Mutational analysis of a minibinder against a DUF370 domain-containing protein

A helical phenylalanine, flanked by the aliphatic side chains of neighbouring strands, marked the binding site on the DUF370 domain-containing protein from Thermanaeromonas. All structures and outcomes described here were computed, not measured.

Target sequence: MYLHIGGEIVIPLREIVAILDYEKALRSPANKEFLSSKAKAPQGVKSCIVTKDNKVFYSPISSLTLARRAESFTHRYIAAENYL

Starting 74-residue minibinder: QFHFYFSLNPEAFKPKHRKSAKEISSSFRKKLRKLVKEYRKTKDKKERKKIDKQIKRLADKYLDLVMKLIRANA

Predicted structure:
């Protein structure tokens, strides 16, 4: 099973370590340094995807949308909580 | 509306970090569900804003914990 993250990019679900909100992750300088050292973020990024091989992918699709797509394919991966 | 901060896949972490990833995920989910339950029960606008702030602080704390684990897993 694959996750489509925009720009015809797909990632095998088993390779995904985490899906993060981009703006929230950047609030910390240590997190910003880590993410930028792995990949350059283009304009309009909403989410970051970290994989097992320590690559970072950026997506214009929100982290909530991506997490829900991933959850619908597997029960053991990621819990997204929409509390409204 | 509340913002989604992160999702974690504990099974994708290196073996030495999987337990920690599972514990962070489980602890966050448990605490978040408690606050969401309180939010849904509360009709007072001022009290809902207070609970919303608590949810945001919880999510910020756990985002930091998650990012530390991700960096250690790198």
């Amino acid at each position: 099973m694959y996750l489509h993250i925009g720009g015809e990019i797909v990632i095998p679900l088993r390779e995904i370590v985490a899906i993060l909100d981009y703006e929230k992750a950047l609030r910390s300088p240590a997190n910003k340094e880590f993410l930028s050292s792995k990949a350059k973020a283009p304009q309009g990024v909403k989410s970051c995807i970290v994989t097992k091989d320590n690559k970072v992918f950026y997506s214009p699709i929100s982290s909530l949308t991506l997490a829900r797509r991933a959850e619908s394919f597997t029960h053991r991966y990621i819990a997204a909580e929409n509390y409204l | 509306q509340f913002h989604f901060y992160f999702s974690l896949n504990p099974e994708a972490f290196k073996p030495k970090h999987r337990k920690s990833a599972k514990e962070i995920s489980s602890s966050f989910r448990k605490k978040l569900r408690k606050l969401v339950k309180e939010y849904r029960k509360t009709k007072d606008k001022k009290e809902r804003k207070k609970i919303d702030k608590q949810i945001k602080r919880l999510a910020d704390k756990y985002l930091d914990l998650v990012m530390k684990l991700i960096r250690a897993n790198a």

That residue, target Phe34, met the binder's second helix. The binder's strand paired with target Val17 and Ile19, and its first helix lay against the target's C-terminal end. Residues below belong to the binder unless assigned to the target.

Mutant 1 combined Y5L, L8I, R40E and I70Q. Tyr5 had paired with the backbone of target Asp21, and Ile70, in the second helix, had rested on target Ala18, Leu20, Phe34 and Val50. Leu8 and Arg40 had made little contact. For this binder, the set was predicted to hinder binding. The Asp21 bond disappeared and Gln70 turned toward target Thr51, Lys52 and Asn54, where hydrogen bonds probably compensated poorly for lost hydrophobic packing.

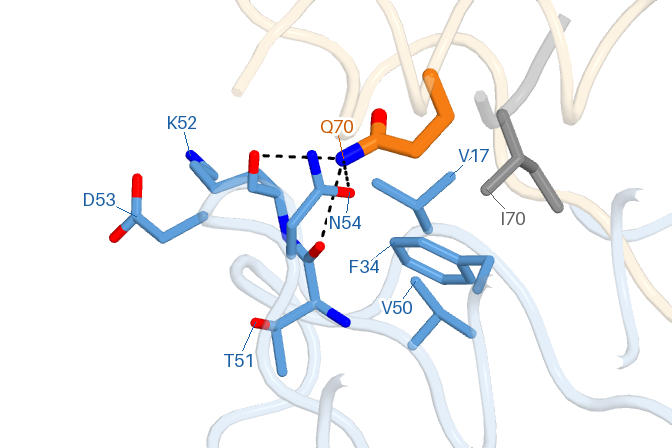
I70Q near target Val17, Phe34, Val50 and Asn54, with the old side chain gray, the new one orange and target residues blue. Throughout, dashed lines are the polar contacts of just the one model drawn; the description keeps to bonds found in a majority of the models.

Mutant 2 carried V36I, where the first helix touched target Tyr83, and I70M, at the hydrophobic patch. Compared with the starting design, it was predicted to reduce affinity. Ile36 kept its contact, while Met70 gained target Val17 but lost Ala18 and Phe34, suggesting that branched isoleucine fitted the patch better.

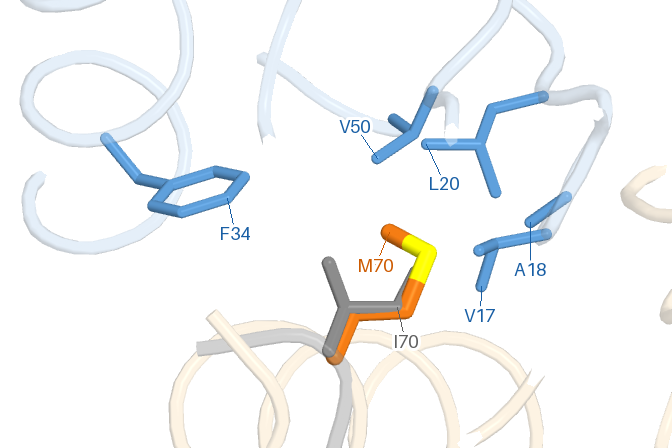
I70M beside target Ala18, Leu20, Phe34 and Val50.

Mutant 3 introduced F2L, Y5D, N73L and A74H near the termini. Tyr5 had lain against target Lys24 and Ala74 against target Phe34; the other two were peripheral. The predicted binding outlook was strongly negative. Asp5 formed a salt bridge with target Lys24, but the binder shifted and His74 left target Phe34, which may have outweighed the new charge pair.

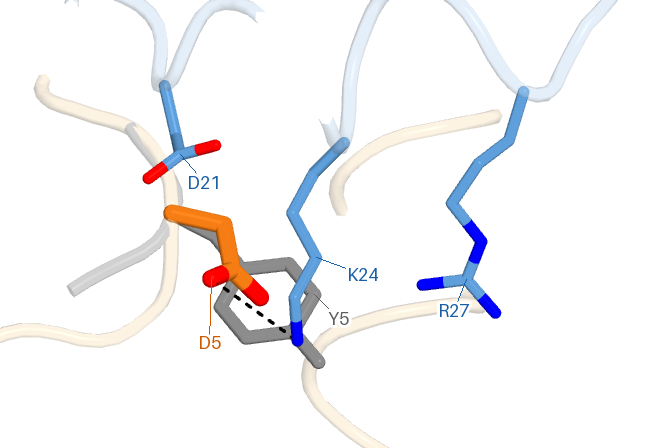
Y5D with target Asp21, Lys24 and Arg27.

Mutant 4 paired Q1S with S7W. Gln1 had touched target Leu84, while Ser7, in the strand, had paired with target Ile19 and contacted target Ile78. When both were applied, binding was expected to strengthen, and this became the best design so far. Trp7 kept the backbone pairing, spread across target Ile16, Ile19, Ala67, Ala70 and Glu71, and hydrogen-bonded to that glutamate. Burial of the large indole was a plausible cause, although S7W was not tested alone.

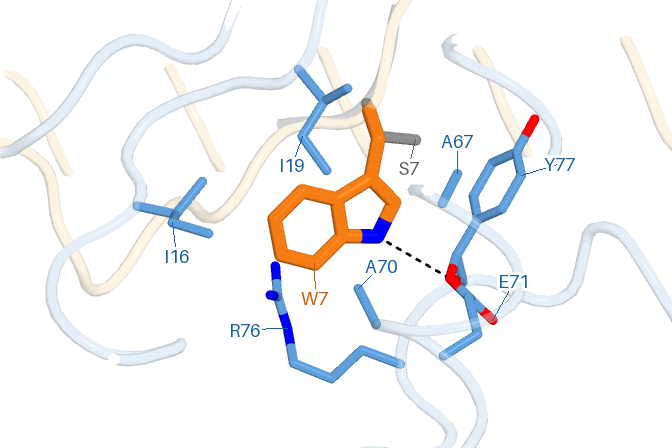
S7W among target Ile16, Ile19, Ala67, Ala70 and Glu71.

Mutant 5 added L8G and L63K to mutant 4. Leu8 had grazed the target strand, and Leu63, in the second helix, had leaned on target Lys24. Modelled binding suffered greatly. The binder moved, losing hydrogen bonds to target Asp21 and Glu71. Glycine may have loosened the strand, and Lys63 may have been repelled by the target lysine.

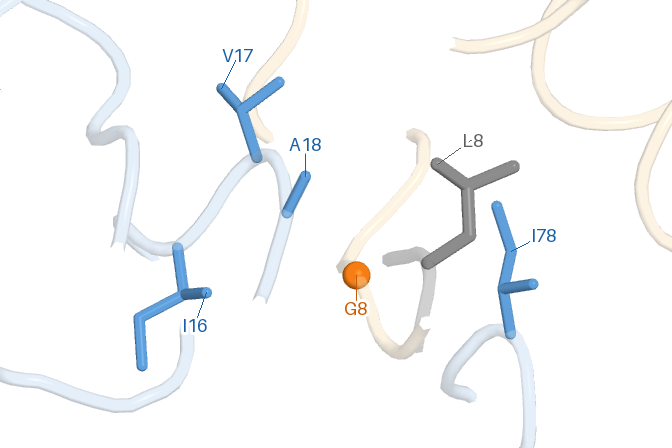
L8G near target Ile16, Val17, Ala18 and Ile78.

Mutant 6 comprised S1A, F2M, R29Q and M67L. Ser1 had been free, Phe2 had touched target Tyr83 and Leu84, Arg29 had formed a salt bridge with target Glu71, and Met67 had contacted target Leu20 and Asn31. With these mutations in place, predicted binding fell. The N-terminus gained contacts and Leu67 kept both partners, but target Glu71 lost its bonds to Arg29 and Trp7, a possible source of the decline.

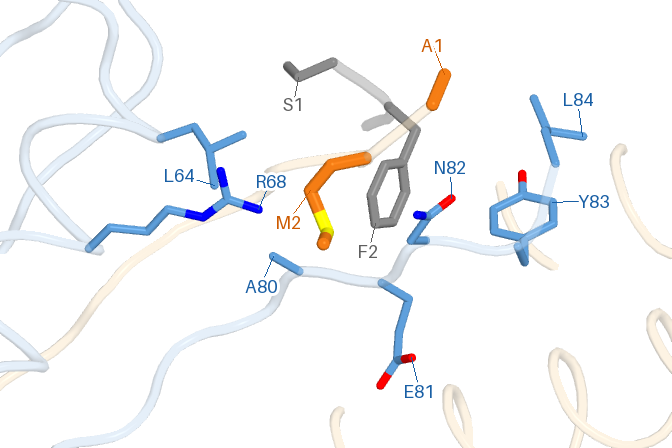
F2M and S1A with target Leu64 and Ala80 to Leu84.

Mutant 7 placed M67Y and R71M in the second helix. Met67 had met target Leu20 and Asn31; Arg71 had hydrogen-bonded to that asparagine and lain on target Ala30 and Phe34. The pair was predicted to hinder binding. Tyr67 reached target Ala25 and Ser28, but Met71 kept only target Phe34, and Tyr5 lost its contacts. The missing hydrogen bonds probably cost more than the ring added.

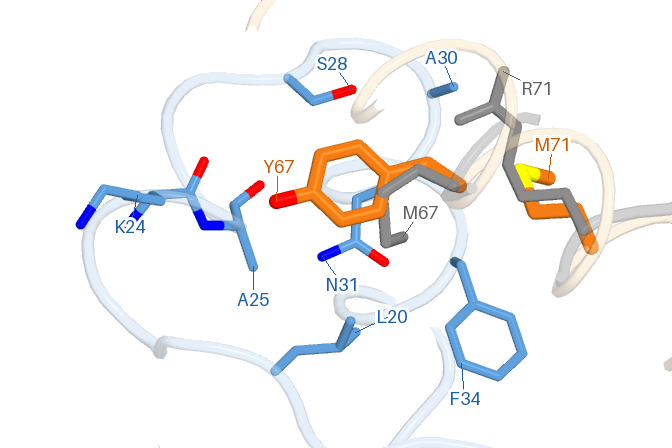
M67Y and R71M facing target Leu20, Ala25, Asn31 and Phe34.

Mutant 8 combined W7Y, N9R, R29G and L32H. Trp7 and Arg29 had both engaged target Glu71, Asn9 had bonded to target Ile16, Val17 and Arg76, and Leu32 had no stable partner. Compared with the best design so far, it was predicted to roughly preserve affinity, and it was not retained. Tyr7 reproduced most tryptophan contacts, and Arg9 reached the backbone of target Leu13 and Arg14, perhaps offsetting the lost Arg29 salt bridge.

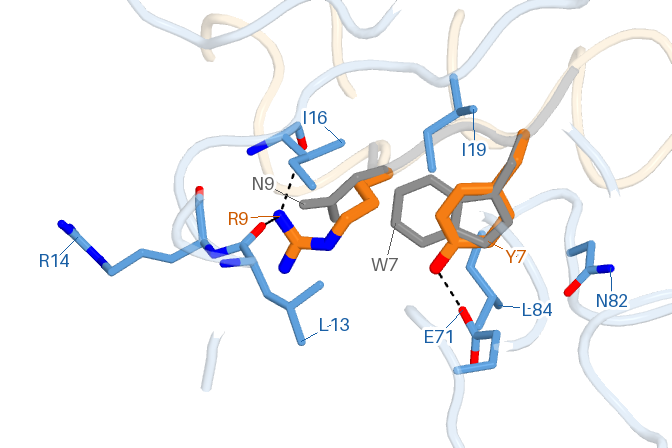
W7Y and N9R with target Leu13, Arg14, Ile19 and Glu71.

Mutant 9 carried F13Y, F28L, R29P and A74R. Phe13, Arg29 and Ala74 had contacted target Val17, Glu71 and Phe34, respectively; Phe28 had no steady contact. The computed outlook for binding was strongly negative. Pro29 lost the salt bridge, as glycine had, but may also have distorted the first helix. Arg74 lay near target Lys38, probably adding repulsion.

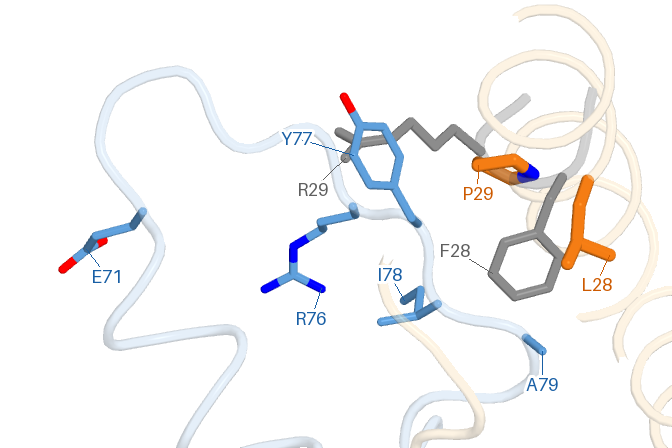
R29P and F28L near target Glu71, Tyr77 and Ala79.

Mutant 10 introduced Y5K, F13R, V36F and L63E. Tyr5 and Leu63 had both touched target Lys24, Phe13 target Val17, and Val36 target Asn82 and Tyr83. When these were applied, binding was expected to weaken sharply. The binder could not be placed reliably, so no new contacts could explain the result; charging three packing positions may have been too disruptive.

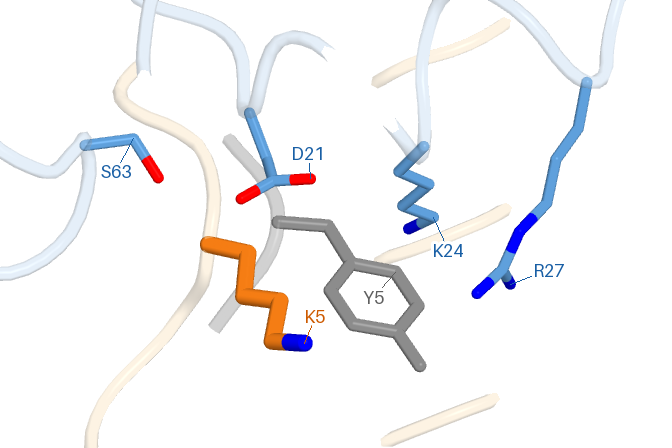
Y5K with target Asp21, Lys24, Arg27 and Ser63.

Mutant 11 comprised N9V, A12Q, R40T and R71W. Asn9 had hydrogen-bonded to target Ile16 and Arg76, Arg40 to target Glu81 and Asn82, and Arg71 to target Asn31; Ala12 had touched target Val17 and Lys52. Predicted binding suffered. Gln12 bonded to target Arg14 and Lys52, apparently too little to replace the side-chain hydrogen bonds lost at the other three positions.

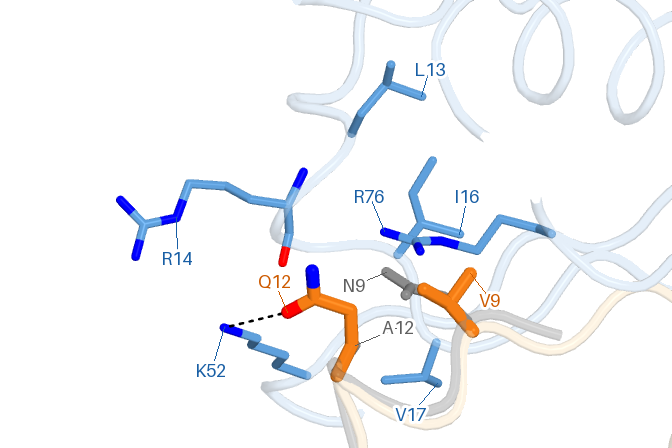
A12Q and N9V beside target Arg14, Ile16, Val17 and Lys52.

Mutant 12 paired L8K with L63F, replacing leucines that had skimmed the target strand and rested on target Lys24, respectively. With both in place, computed binding fell steeply. Lys8 met target Arg76 and Tyr77, and Phe63 added target Leu20 and Ala25. However, the binder shifted and Tyr5 disengaged, possibly because the larger ring crowded the interface.

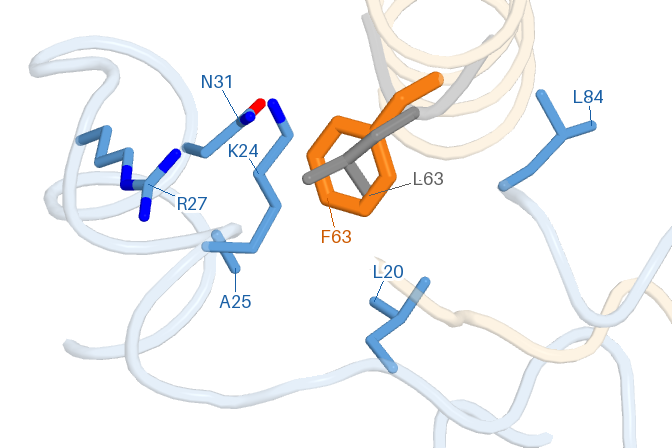
L63F near target Leu20, Lys24 and Ala25.

Mutant 13 combined Y5E, F6Y, R71Q and A74M. Tyr5 had contacted target Asp21 and Lys24, Phe6 had brushed the target strand, and Arg71 and Ala74 had shared target Phe34. The set was predicted to hinder binding. Tyr6 and Met74 gained packing, but Glu5 left target Lys24 and Gln71 lacked the arginine's bond to target Asn31, losses that seemed to dominate.

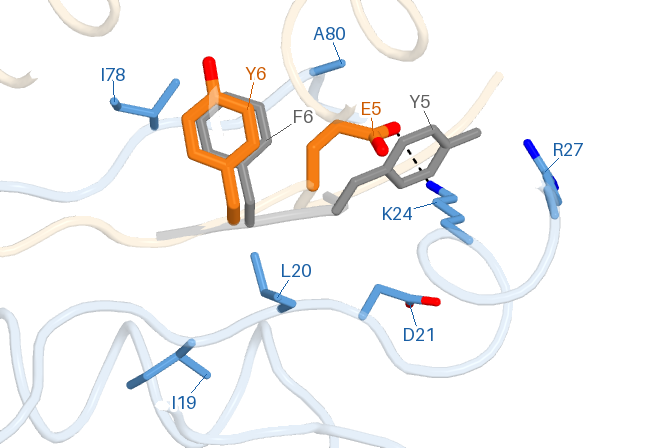
Y5E and F6Y with target Asp21, Lys24 and Ile78.

Mutant 14 carried D52Y and A74V. Asp52, in the second helix, had scarcely reached target Tyr83, and Ala74 had touched target Phe34. Affinity was predicted to remain close to that of the best design so far, which was kept. Tyr52 found no stable partner, and Val74 contacted target Phe34 and Asn54, suggesting some tolerance at the interface rim.

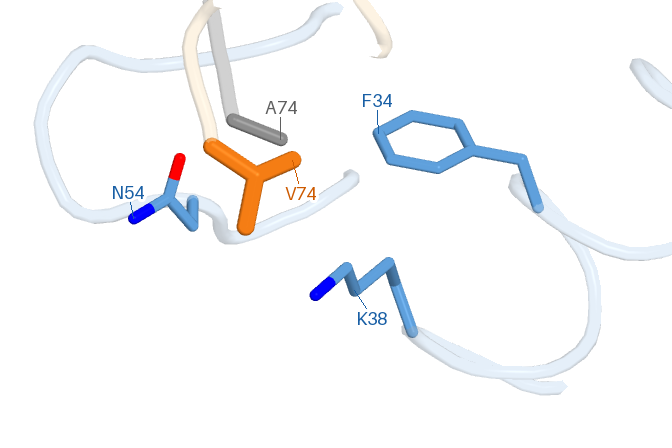
A74V beside target Phe34, Lys38 and Asn54.

Mutant 15 introduced F2P and R40N. Phe2 had lain on target Tyr83 and Leu84, and Arg40 had bonded to the backbone of target Glu81 and Asn82. The predicted binding outlook was neutral, and neither mutation was kept. Pro2 made only glancing contact and Asn40 simply touched target Asn82, implying that the original interactions contributed little.

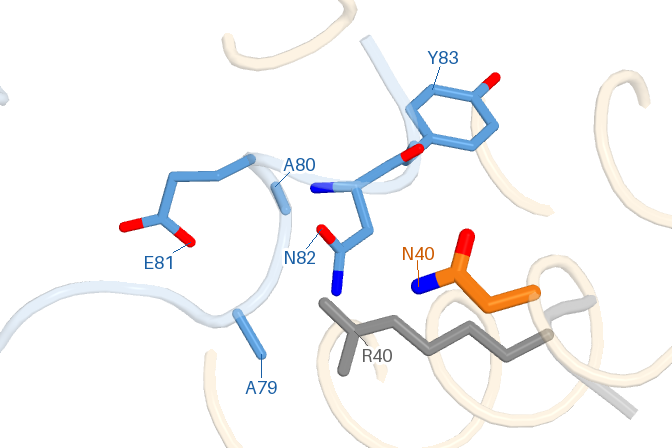
R40N near target Glu81, Asn82 and Tyr83.

Mutant 16 comprised L8I, N9R, A12G and L32H. Leu8 had grazed target Ala18, Asn9 had bonded to target Ile16, Val17 and Arg76, and loop residue Ala12 had touched target Val17 and Lys52; Leu32 had been unengaged. When these were applied, binding was expected to strengthen, making this the best design so far. Ile8 settled on target Ala18, and Arg9 bonded to the backbone of target Leu13, Arg14 and Ile16 despite nearby target Lys52. Guanidinium suits clustered carbonyls, and Gly12 may have given it room, but no single contribution was isolated.

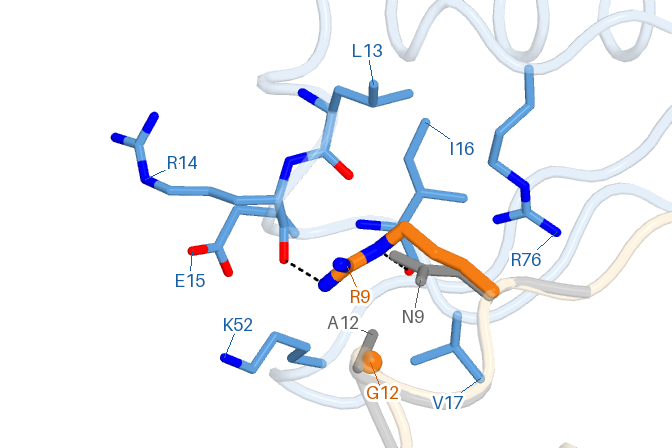
N9R and A12G among target Leu13, Arg14, Ile16 and Lys52.

Mutant 17 added G12W and R71E to mutant 16. Gly12 had made little contact, while Arg71 had engaged target Asn31 and Phe34. Modelled binding suffered severely. Trp12 contacted target Arg14, and Arg9 lost its bonds to target Arg14 and Ile16, suggesting competition for space. Glu71 also lacked the bond to target Asn31.

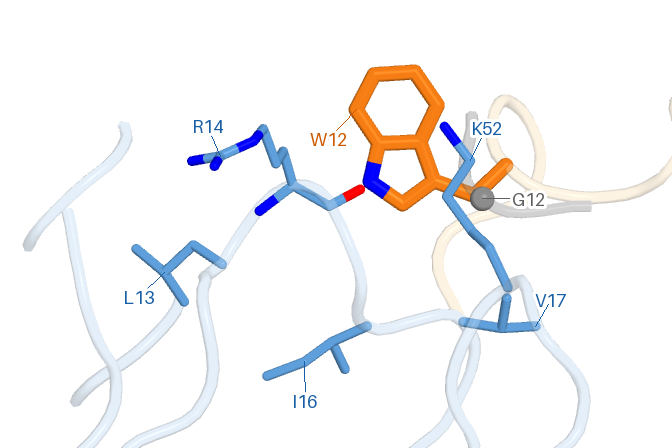
G12W beside target Arg14, Val17 and Lys52.

Mutant 18 combined F4H, Y5F, M67P and A74Y. Phe4 had touched target Leu64, Ala67 and Tyr83, Tyr5 target Asp21 and Lys24, Met67 target Leu20 and Asn31, and Ala74 target Phe34. With these in place, predicted binding fell sharply. Phe5 kept its contacts and His4 and Tyr74 formed hydrogen bonds, but neither Pro67 nor Ile70 reached target Leu20. Proline probably deformed the second helix.

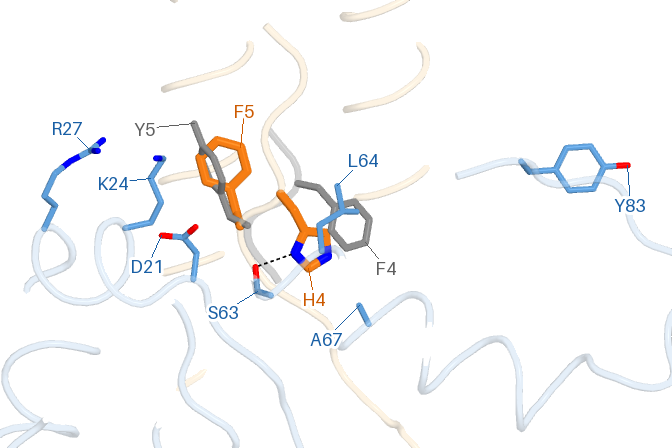
F4H and Y5F with target Asp21, Lys24, Ser63 and Leu64.

Mutant 19 carried F2T, I8V, R9H and L63I. The original residues had contacted, in order, target Leu84, Ala18, the Leu13 to Val17 segment, and Lys24. The set was predicted to hinder binding greatly. Thr2 disengaged, Val8 hardly reached target Ala18, and His9 lost the bond to target Arg14. Ile63 kept its contact, but Ile70 left target Leu20. Several modest losses may have accumulated.

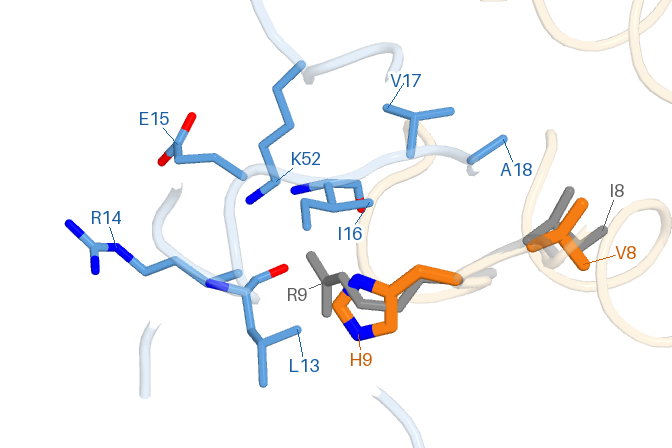
R9H and I8V near target Leu13, Arg14, Ile16 and Ala18.

The best design overall was mutant 16, which carried Q1S, S7W, L8I, N9R, A12G and L32H. It was predicted to bind far better than the starting design, with a confidently modelled interface.

Final sequence: SFHFYFWIRPEGFKPKHRKSAKEISSSFRKKHRKLVKEYRKTKDKKERKKIDKQIKRLADKYLDLVMKLIRANA

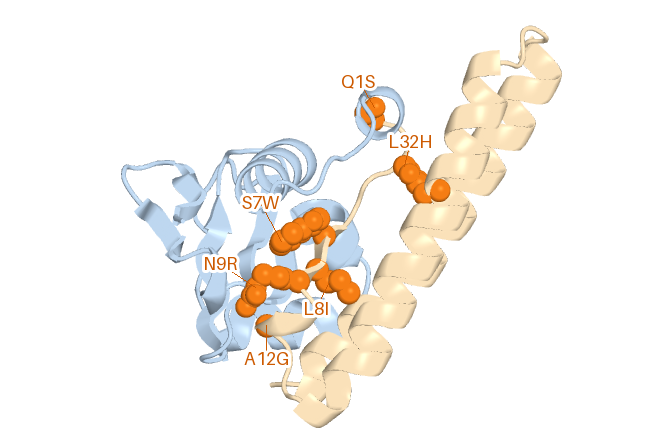
The final complex, with the target pale blue, the binder pale orange and side chains that differ from the start as orange spheres.

The predictions favored backbone pairing with target Val17, Ile19 and Asp21, reinforced by side chains along the binder strand. Position 7 suited an aromatic hydrogen-bond donor, tryptophan or possibly tyrosine, covering target Ile19, Ala67 and Ala70 and reaching target Glu71. Isoleucine at 8 and arginine at 9 did best together with glycine at 12.

The predictions also favored keeping Tyr5 and Leu63 against target Lys24, Met67 and Ile70 on the hydrophobic patch around target Leu20 and Phe34, and Arg71 bonded to target Asn31. Every mutant altering one of these fared worse, although each carried several mutations. Positions 2, 40, 52 and 74 tolerated some change. The features to avoid appeared to be proline within the helices, glycine in the strand, bulk at position 12, charge at packing positions, and new peripheral contacts gained at the expense of central ones.